Scientist: What sort of surface does this minibinder cover on its target, Mini-ribonuclease 3 from Eubacteriales?

The target sequence is: MLADLFDTPLSPTHAAQFSPLALAFIGDAVYELLARGQVLAGGSAPVGKLHHRTVGFVRADAQAQAAHVLLPLLDEAEIAVLRRGRNANTAHVAKHADPIDYRYATGLEALFGYLYLTGRTDRLRQLFALIIKEKEAAAGTT

The 63-residue starting binder is: NNGRLSEEIQEILYRIAAAVDDTPDPAETERLLARLLAVGDPNHIHVKDTIKEAREFLARAAQ

A model of the two together, with the target as the first chain:
């Protein structure tokens, strides 16, 4: 059933039966994999440096920024998934961190989880490449 | 602009999202949007997105 998602993707209707937090649960792993792949593409380094660079992609404020980069480029179904993930109930953490960043980060992860479960691998690569392009532009491109 | 938002602004953003999606409420959305426009920084990435979302919802509700 779900054991071979790469060969037998879910329909959009079936994927929509997952809660937004379940989509974010798998999307967290999907996004981390893409981030670590990007970090390794930049060259070998001590593991501590690889972890530090990965944090720059996956920490909540970086993911919230990425969500805002993507939002104007998403279709209606993708926007709906992202907003459902953002709106998932996590209010109990409000004062400890910047809750709005965590909310948008959850939305981004829900979107990536949805695209993974529905087999939209080329779309995942495309969206992640846009995030990379924006991060490089913000850092002063070479 | 993506600096840290005050608790008041973050609460307004949360309530707008709920009024748009969870329990659609155009009157509440209109009231909260007016407050956000009065006290929020319209250039902040989260504020800008929420203003856009609220305006889109209100436009649909008016049709």
């Amino acid at each position: 059933m779900l054991a071979d998602l790469f060969d037998t993707p879910l329909s959009p209707t079936h994927a929509a039966q997952f809660s937004p937090l379940a989509l974010a649960f798998i999307g967290d792993a999907v996004y981390e994999l893409l981030a670590r792949g990007q970090v390794l593409a930049g060259g070998s380094a001590p593991v501590g440096k690889l972890h530090h660079r990965t944090v720059g992609f996956v920490r909540a404020d970086a993911q919230a920024q990425a969500a805002h980069v993507l939002l104007p480029l998403l279709d209606e179904a993708e926007i709906a998934v992202l907003r459902r993930g953002r709106n998932a109930n996590t209010a109990h953490v409000a004062k400890h961190a910047d809750p709005i960043d965590y909310r948008y980060a959850t939305g981004l992860e829900a979107l990536f989880g949805y695209l993974y479960l529905t087999g939209r691998t080329d779309r995942l690569r495309q969206l992640f490449a846009l995030i990379i392009k924006e991060k490089e532009a913000a850092a002063g491109t070479t | 602009n993506n600096g840290r938002l005050s608790e008041e602004i973050q609460e307004i953003l949360y309530r707008i999202a709920a009024a748009v999606d969870d329990t659609p409420d155009p009157a509440e959305t209109e009231r909260l949007l007016a407050r956000l426009l009065a006290v929020g920084d319209p250039n902040h990435i989260h504020v800008k997105d929420t203003i856009k979302e609220a305006r889109e919802f209100l436009a649909r509700a008016a049709q």

Colleague: It is a mostly helical surface. The target's His68, Ile100 and Tyr104 offer rings and hydrocarbon to rest against, while its Arg83, Arg86 and Asn87 form a polar, positively charged patch. The binder faces it mainly with helices 1 and 3. Nothing here rests on measurement, since structures and outcomes alike are predicted. Each variant is compared with the baseline, the best design so far.

Scientist: Does H46I, in the binder's helix 3, favour binding or disfavour it?

Colleague: It strongly disfavours it, by prediction. His46 hydrogen-bonds to the target's His68 and Asp101 and nestles against His68, Ile100 and Tyr104. With isoleucine, the binder has no reliable placement. A branched hydrocarbon probably cannot replace a flat ring that supplies both packing and polar bonds.

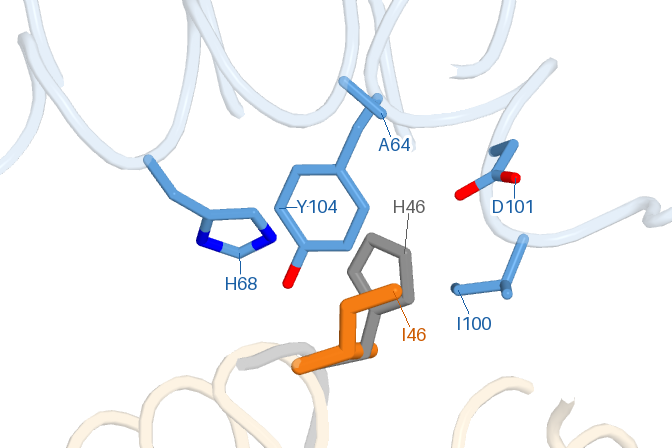
H46I is laid onto the baseline pose, with the old side chain gray, the new one orange, and target Ala64, His68, Ile100, Asp101 and Tyr104 blue. Only one of the repeated predictions is pictured each time, with dashes for its possible hydrogen bonds; only those that persist from model to model count as bonds in the text.

Scientist: Is it true that N2Q with E53D would leave binding unaffected?

Colleague: No, predicted binding would drop. The binder's loop residue Asn2 hydrogen-bonds to target Gln65, and Glu53 in helix 3 forms salt bridges with target Arg83 and Arg86. The variant's docking is uncertain. Aspartate keeps the charge but may fall short of the arginines, though either substitution could be responsible.

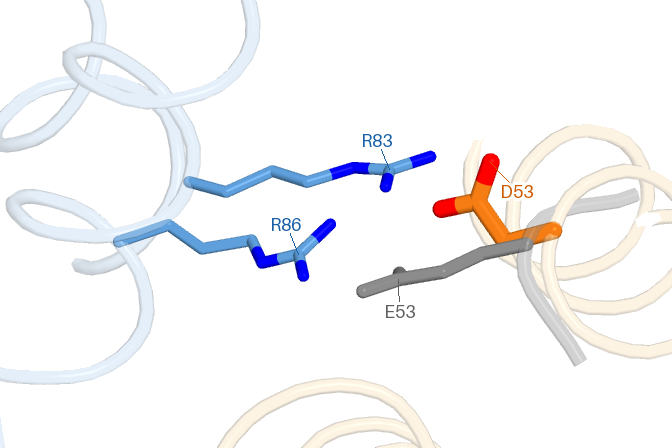
E53D is shown with target Arg83 and Arg86.

Scientist: Does E53W leave binding intact?

Colleague: No, it severely impairs modelled binding, and no dependable arrangement emerges. Tryptophan removes the charge that pairs with the target's Arg83 and Arg86 and adds a bulky ring, which probably suits that patch poorly.

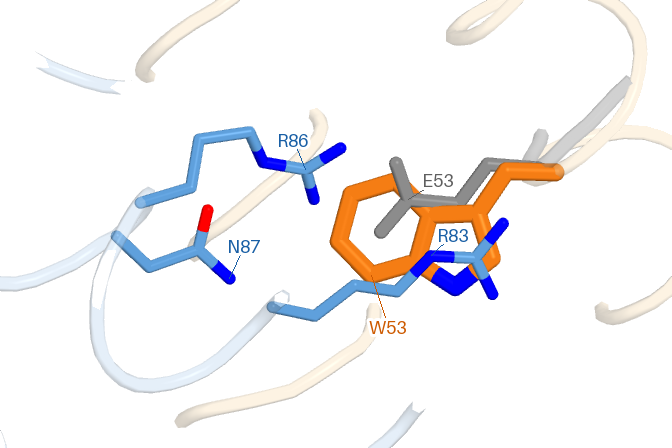
E53W appears beside target Arg83, Arg86 and Asn87.

Scientist: What happens to binding if we go with Q10K and E53L?

Colleague: It is predicted to get much weaker. Gln10, in binder helix 1, lies against target Pro99 and Ile100 and hydrogen-bonds to Asp98 and the Ile100 backbone. The variant cannot be placed with confidence. Lysine lacks glutamine's ability to accept a hydrogen bond, and leucine cannot form Glu53's salt bridges, so both may contribute.

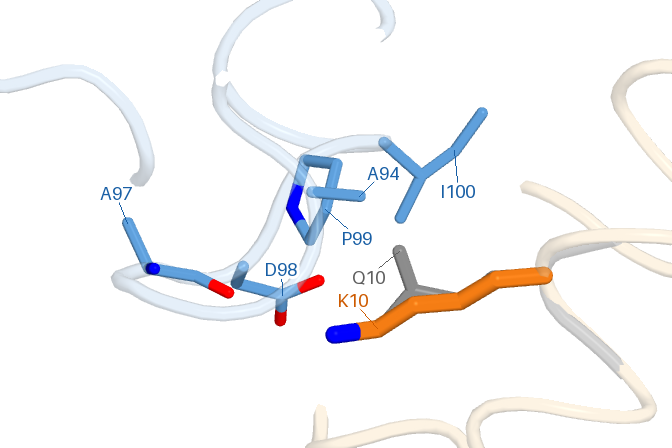
Q10K is laid onto the baseline pose near target Ala94, Ala97, Asp98, Pro99 and Ile100.

Scientist: Does L5H favour binding or disfavour it?

Colleague: It disfavours it heavily in the predictions. Leu5, in a binder loop, only grazes target Asp98 and Ile100, yet histidine there leaves the docking unresolved. Such light contact does not explain so large a loss.

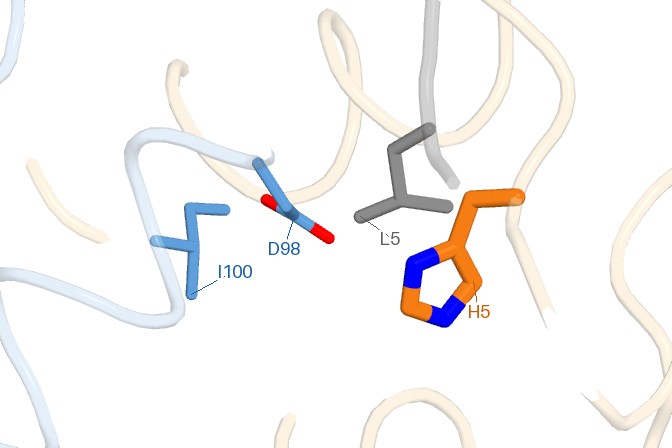
L5H is shown with target Asp98 and Ile100.

Scientist: Is it true that E7D would leave binding unaffected?

Colleague: Yes, predicted binding is essentially unaffected. Neither glutamate nor the shorter aspartate makes lasting contact with the target from this helix 1 position.

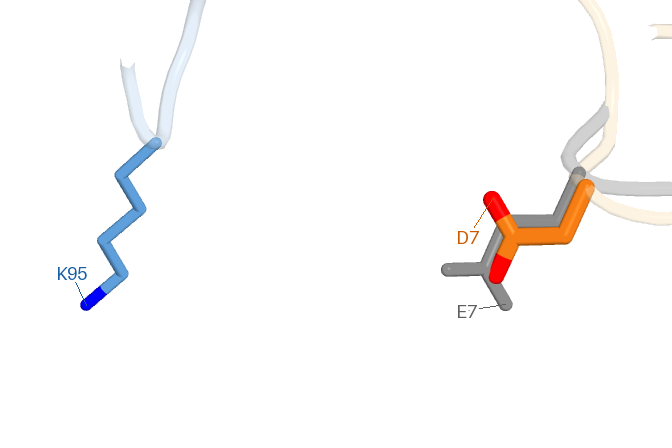
E7D appears with target Lys95.

Scientist: Does reversing that charge, with E7R, leave binding intact?

Colleague: Yes, essentially untouched in the model. Arg7 also has no regular partner, so the position seems tolerant of either charge. The binder's Tyr14 picks up contact with target Ile100, without evident benefit, and Glu7 stays.

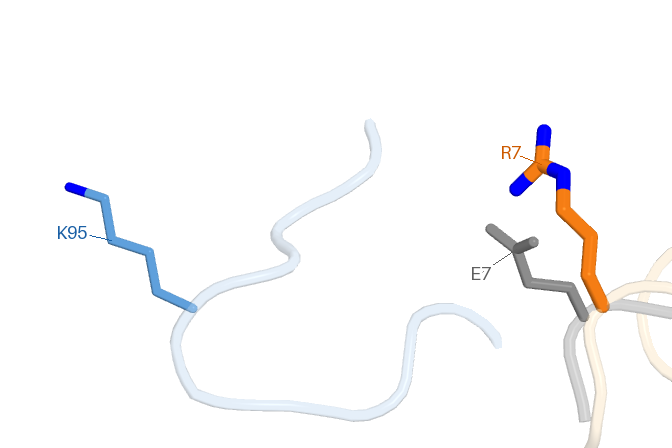
E7R is shown with target Lys95.

Scientist: What happens if we go with R4K?

Colleague: Nothing really; computed binding is roughly unchanged. The binder's loop residue Arg4 hydrogen-bonds to the backbone of target Ala97 and rests on Asp98, whereas lysine merely brushes them. Binder Asp21 gains a salt bridge with target Arg86, which may compensate. The baseline keeps Arg4.

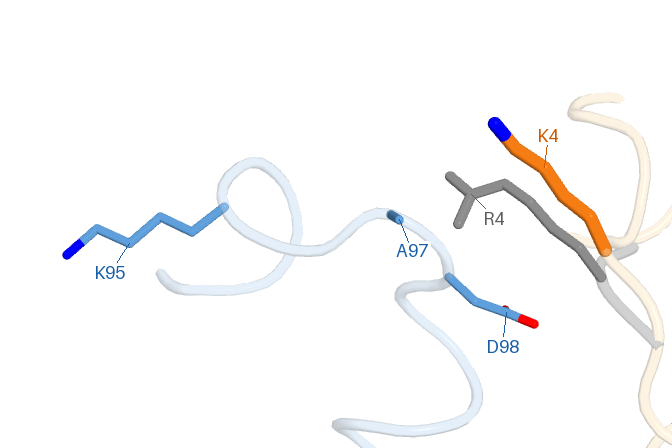
R4K appears near target Lys95, Ala97 and Asp98.

Scientist: Does E53P favour binding or disfavour it?

Colleague: It greatly disfavours predicted binding, leaving no trustworthy pose. Proline cannot pair with target Arg83 and Arg86, and it may distort helix 3. Tryptophan also fares badly here, so the lost charge is a plausible common cause.

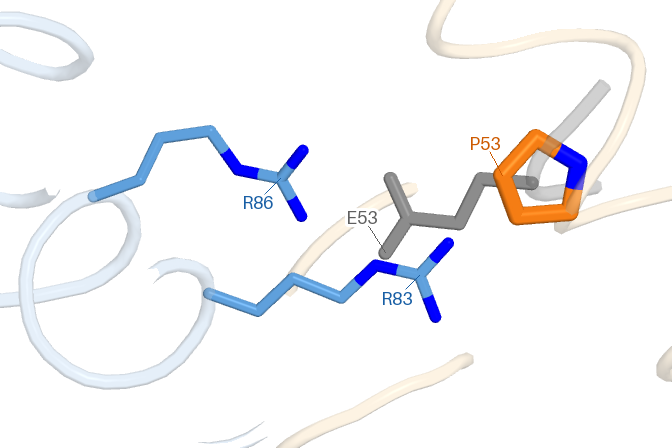
E53P is shown beside target Arg83 and Arg86.

Scientist: Is it true that R4Y with E53D would leave binding unaffected?

Colleague: No, binding is expected to drop sharply, and the binder's placement becomes unclear. Tyrosine may forfeit Arg4's bond to the target's Ala97 backbone, while aspartate shortens the reach towards target Arg83 and Arg86. Both variants containing E53D lose ground, but neither isolates it. The starting design remains the baseline.

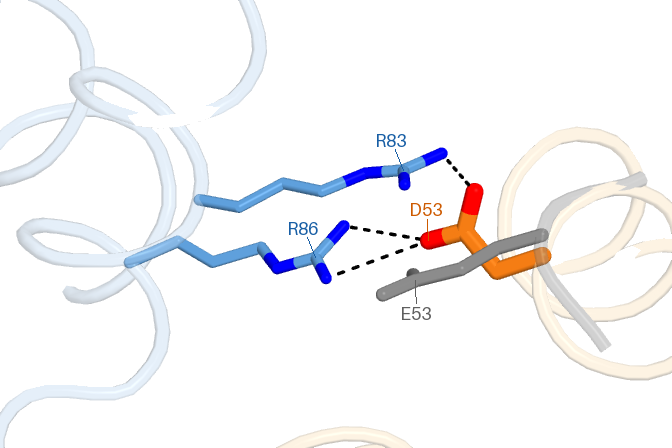
E53D appears with target Arg83 and Arg86.

Scientist: Does I45P with D49Q, both in helix 3, leave binding intact?

Colleague: Yes, and it greatly improves predicted binding, so this becomes the baseline. Pro45 rests against target His68, as Ile45 does. Asp49 touches target His68 and Tyr104, with a salt bridge to Arg86 and a hydrogen bond to Tyr104. Gln49 gives up those polar bonds but keeps the packing and extends it to target Leu71.

Elsewhere, binder Asp21 gains salt bridges with target Arg83 and Arg86, while binder Glu56 loses its bridge to Arg83 and binder Arg4 its bond to target Ala97. A longer, neutral side chain may suit the partly hydrophobic surface opposite position 49, but neither substitution can take the credit alone.

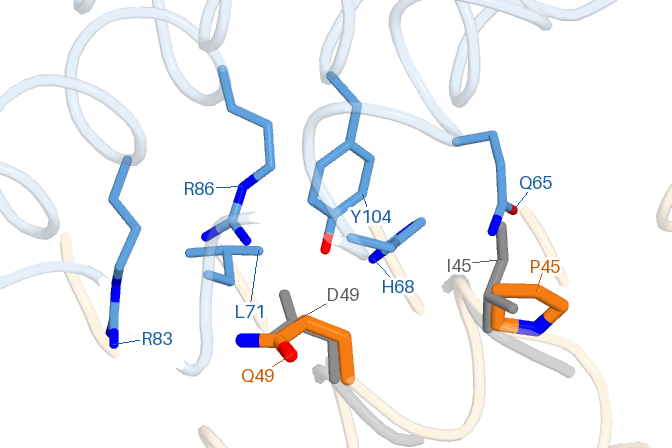
D49Q and I45P are shown with target Gln65, His68, Leu71, Arg83, Arg86 and Tyr104.

Scientist: What happens if we go with H46I on this new baseline?

Colleague: Modelled binding gets much weaker, again with no settled placement. His46's hydrogen bonds to target His68 and Asp101, or its fit against Ile100 and Tyr104, seem to matter in this setting too.

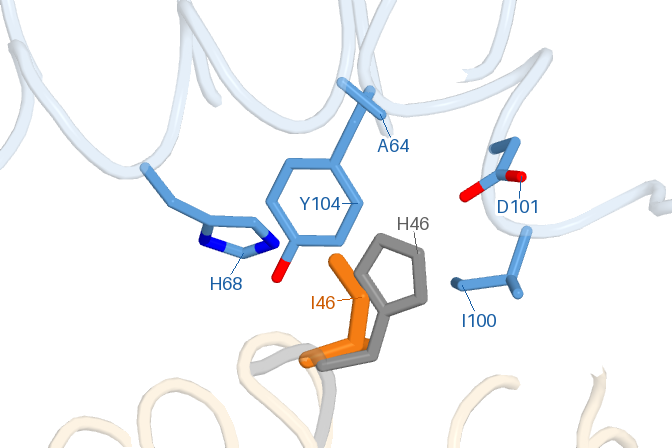
H46I is laid onto the baseline pose among target Ala64, His68, Ile100, Asp101 and Tyr104.

Scientist: Does I9V, in helix 1, favour binding or disfavour it?

Colleague: It favours it, by prediction, and Val9 joins the baseline. Neither side chain steadily touches the target. However, binder Leu13 now meets target Ile100, while binder Gln10 loses its hydrogen bond to that residue's backbone. The smaller valine may let helix 1 settle differently, an indirect effect that the contacts only suggest.

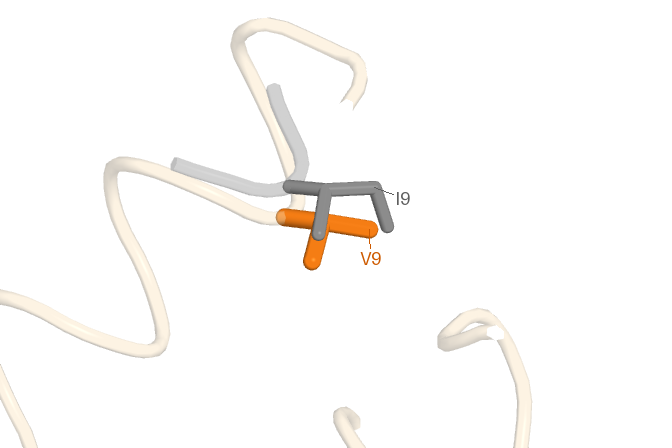
I9V is shown with no target residue close enough to draw.

Scientist: Is it true that A17Y with D21Y would leave binding unaffected?

Colleague: No, computed binding would drop steeply. In helix 1, Ala17 only skims the target, whereas Tyr17 lies against target Arg86 and hydrogen-bonds to it and Tyr104. But Asp21's salt bridges to target Arg83 and Arg86, and its hydrogen bond to Asn87, give way to glancing contact from Tyr21. Binder Glu56 regains its bridge to Arg83, while binder Gln10 and Gln49 lose their packing against target Pro99 and Tyr104, respectively. The new contacts apparently cannot offset the lost charge or the added bulk.

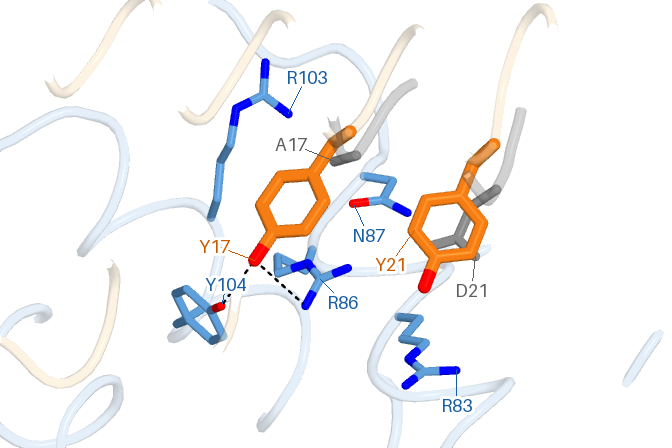
D21Y and A17Y appear with target Arg83, Arg86, Asn87, Arg103 and Tyr104.

Scientist: Does D21S alone leave binding intact?

Colleague: No, it badly impairs predicted binding. Serine keeps the hydrogen bond to target Asn87 but loses the salt bridges to Arg83 and Arg86. Since it adds no bulk, this points to negative charge as the main thing Asp21 supplies.

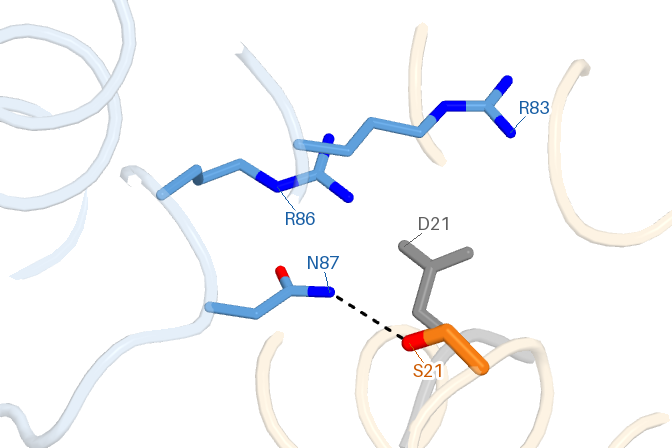
D21S is shown beside target Arg83, Arg86 and Asn87.

Scientist: What happens if we go with R4Y and A18P?

Colleague: Binding gets weaker in the model. On this baseline neither position holds steady contact with the target, before or after substitution, but binder Gln10 loses its packing against target Ile100. Proline may disturb helix 1, although its effect cannot be separated from the tyrosine's.

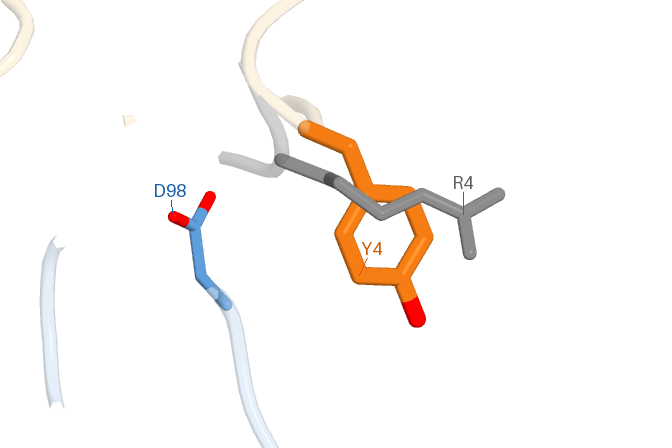
R4Y appears with target Asp98.

Scientist: Does Y14E with D21E favour binding or disfavour it?

Colleague: The pair strongly disfavours predicted binding. Tyr14, in helix 1, leans on target Arg103; Glu14 keeps that contact, adds a salt bridge to it and touches target Ile100. Glu21, however, retains only the bridge to target Arg83, losing Arg86 and Asn87. Position 21 may need aspartate's length as well as its charge, though this variant does not isolate that.

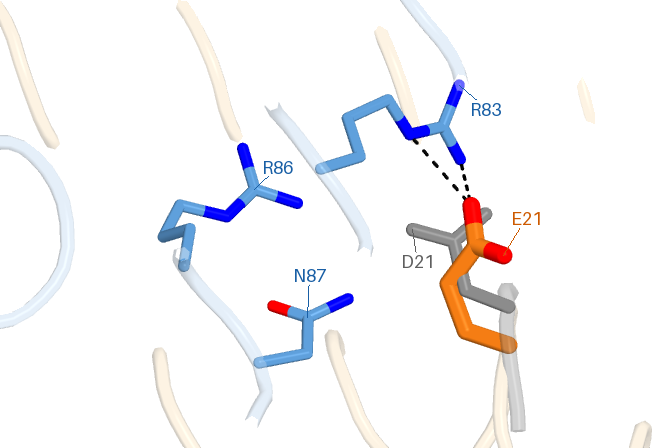
D21E is shown with target Arg83, Arg86 and Asn87.

Scientist: Is it true that Y14I would leave binding unaffected?

Colleague: No, predicted binding would rise, and Ile14 enters the baseline. Where tyrosine rests on target Arg103, isoleucine fits against both Arg103 and Ile100. Its compact hydrocarbon probably suits the surface formed by Ile100 and the nonpolar stem of the arginine.

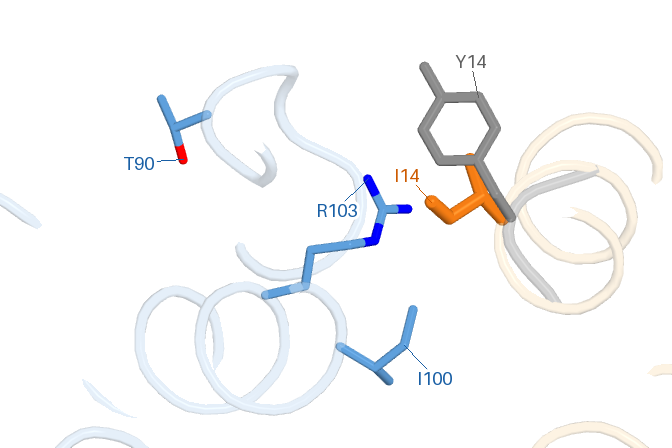
Y14I appears beside target Thr90, Ile100 and Arg103.

Scientist: Does E11D leave binding intact?

Colleague: Yes, computed binding is essentially untouched. Neither acid engages the target consistently from this helix 1 position, and the baseline keeps Glu11.

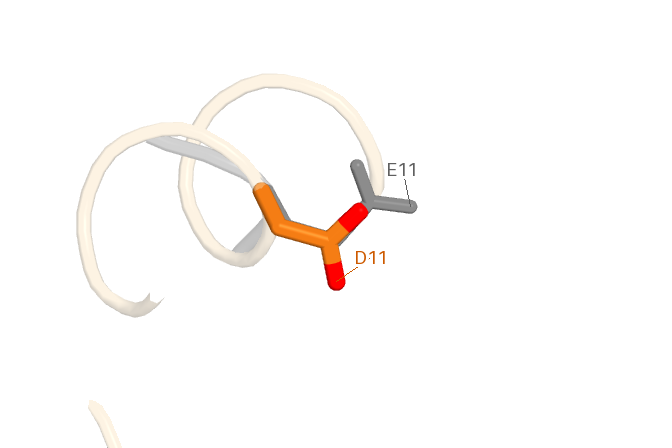
E11D is shown with no target residue near enough to draw.

Scientist: Which design comes out best overall?

Colleague: The one carrying I9V, Y14I, I45P and D49Q. It is predicted to bind far better than the start, with a confidently modelled interface.

Its sequence is: NNGRLSEEVQEILIRIAAAVDDTPDPAETERLLARLLAVGDPNHPHVKQTIKEAREFLARAAQ

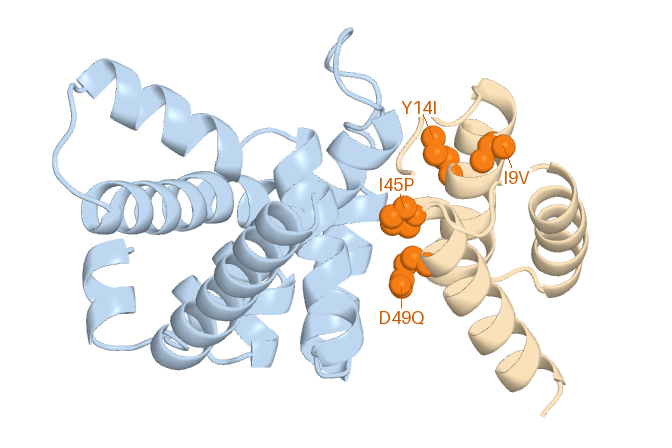
The whole final complex shows the target in pale blue and the binder in pale orange, with side chains that differ from the start as orange spheres.

Scientist: So what does this target want from a binder?

Colleague: The predictions favour acids facing the target's Arg83 and Arg86: aspartate at binder position 21, where it also reaches target Asn87, and glutamate at 53. They favour histidine at 46, combining hydrogen bonds to target His68 and Asp101 with packing against Ile100 and Tyr104. Beside it, binder Pro45 and Gln49 are favoured as a pair, covering target His68, Leu71 and Tyr104. From helix 1, Gln10, Leu13 and a compact hydrophobic Ile14 gather around target Ile100, apparently helped indirectly by Val9.

Binder positions 7 and 11 tolerate the substitutions considered, as position 4 tolerates lysine. The predictions argue against removing the charge at 21 or 53, replacing His46 with isoleucine, or replacing Leu5 with histidine. Less certainly, because the evidence comes from paired substitutions, they also discourage changing the length of either key acid or putting proline at 18. Above all, they favour extending the packing while keeping His46 and the salt bridges from Asp21 and Glu53 in place.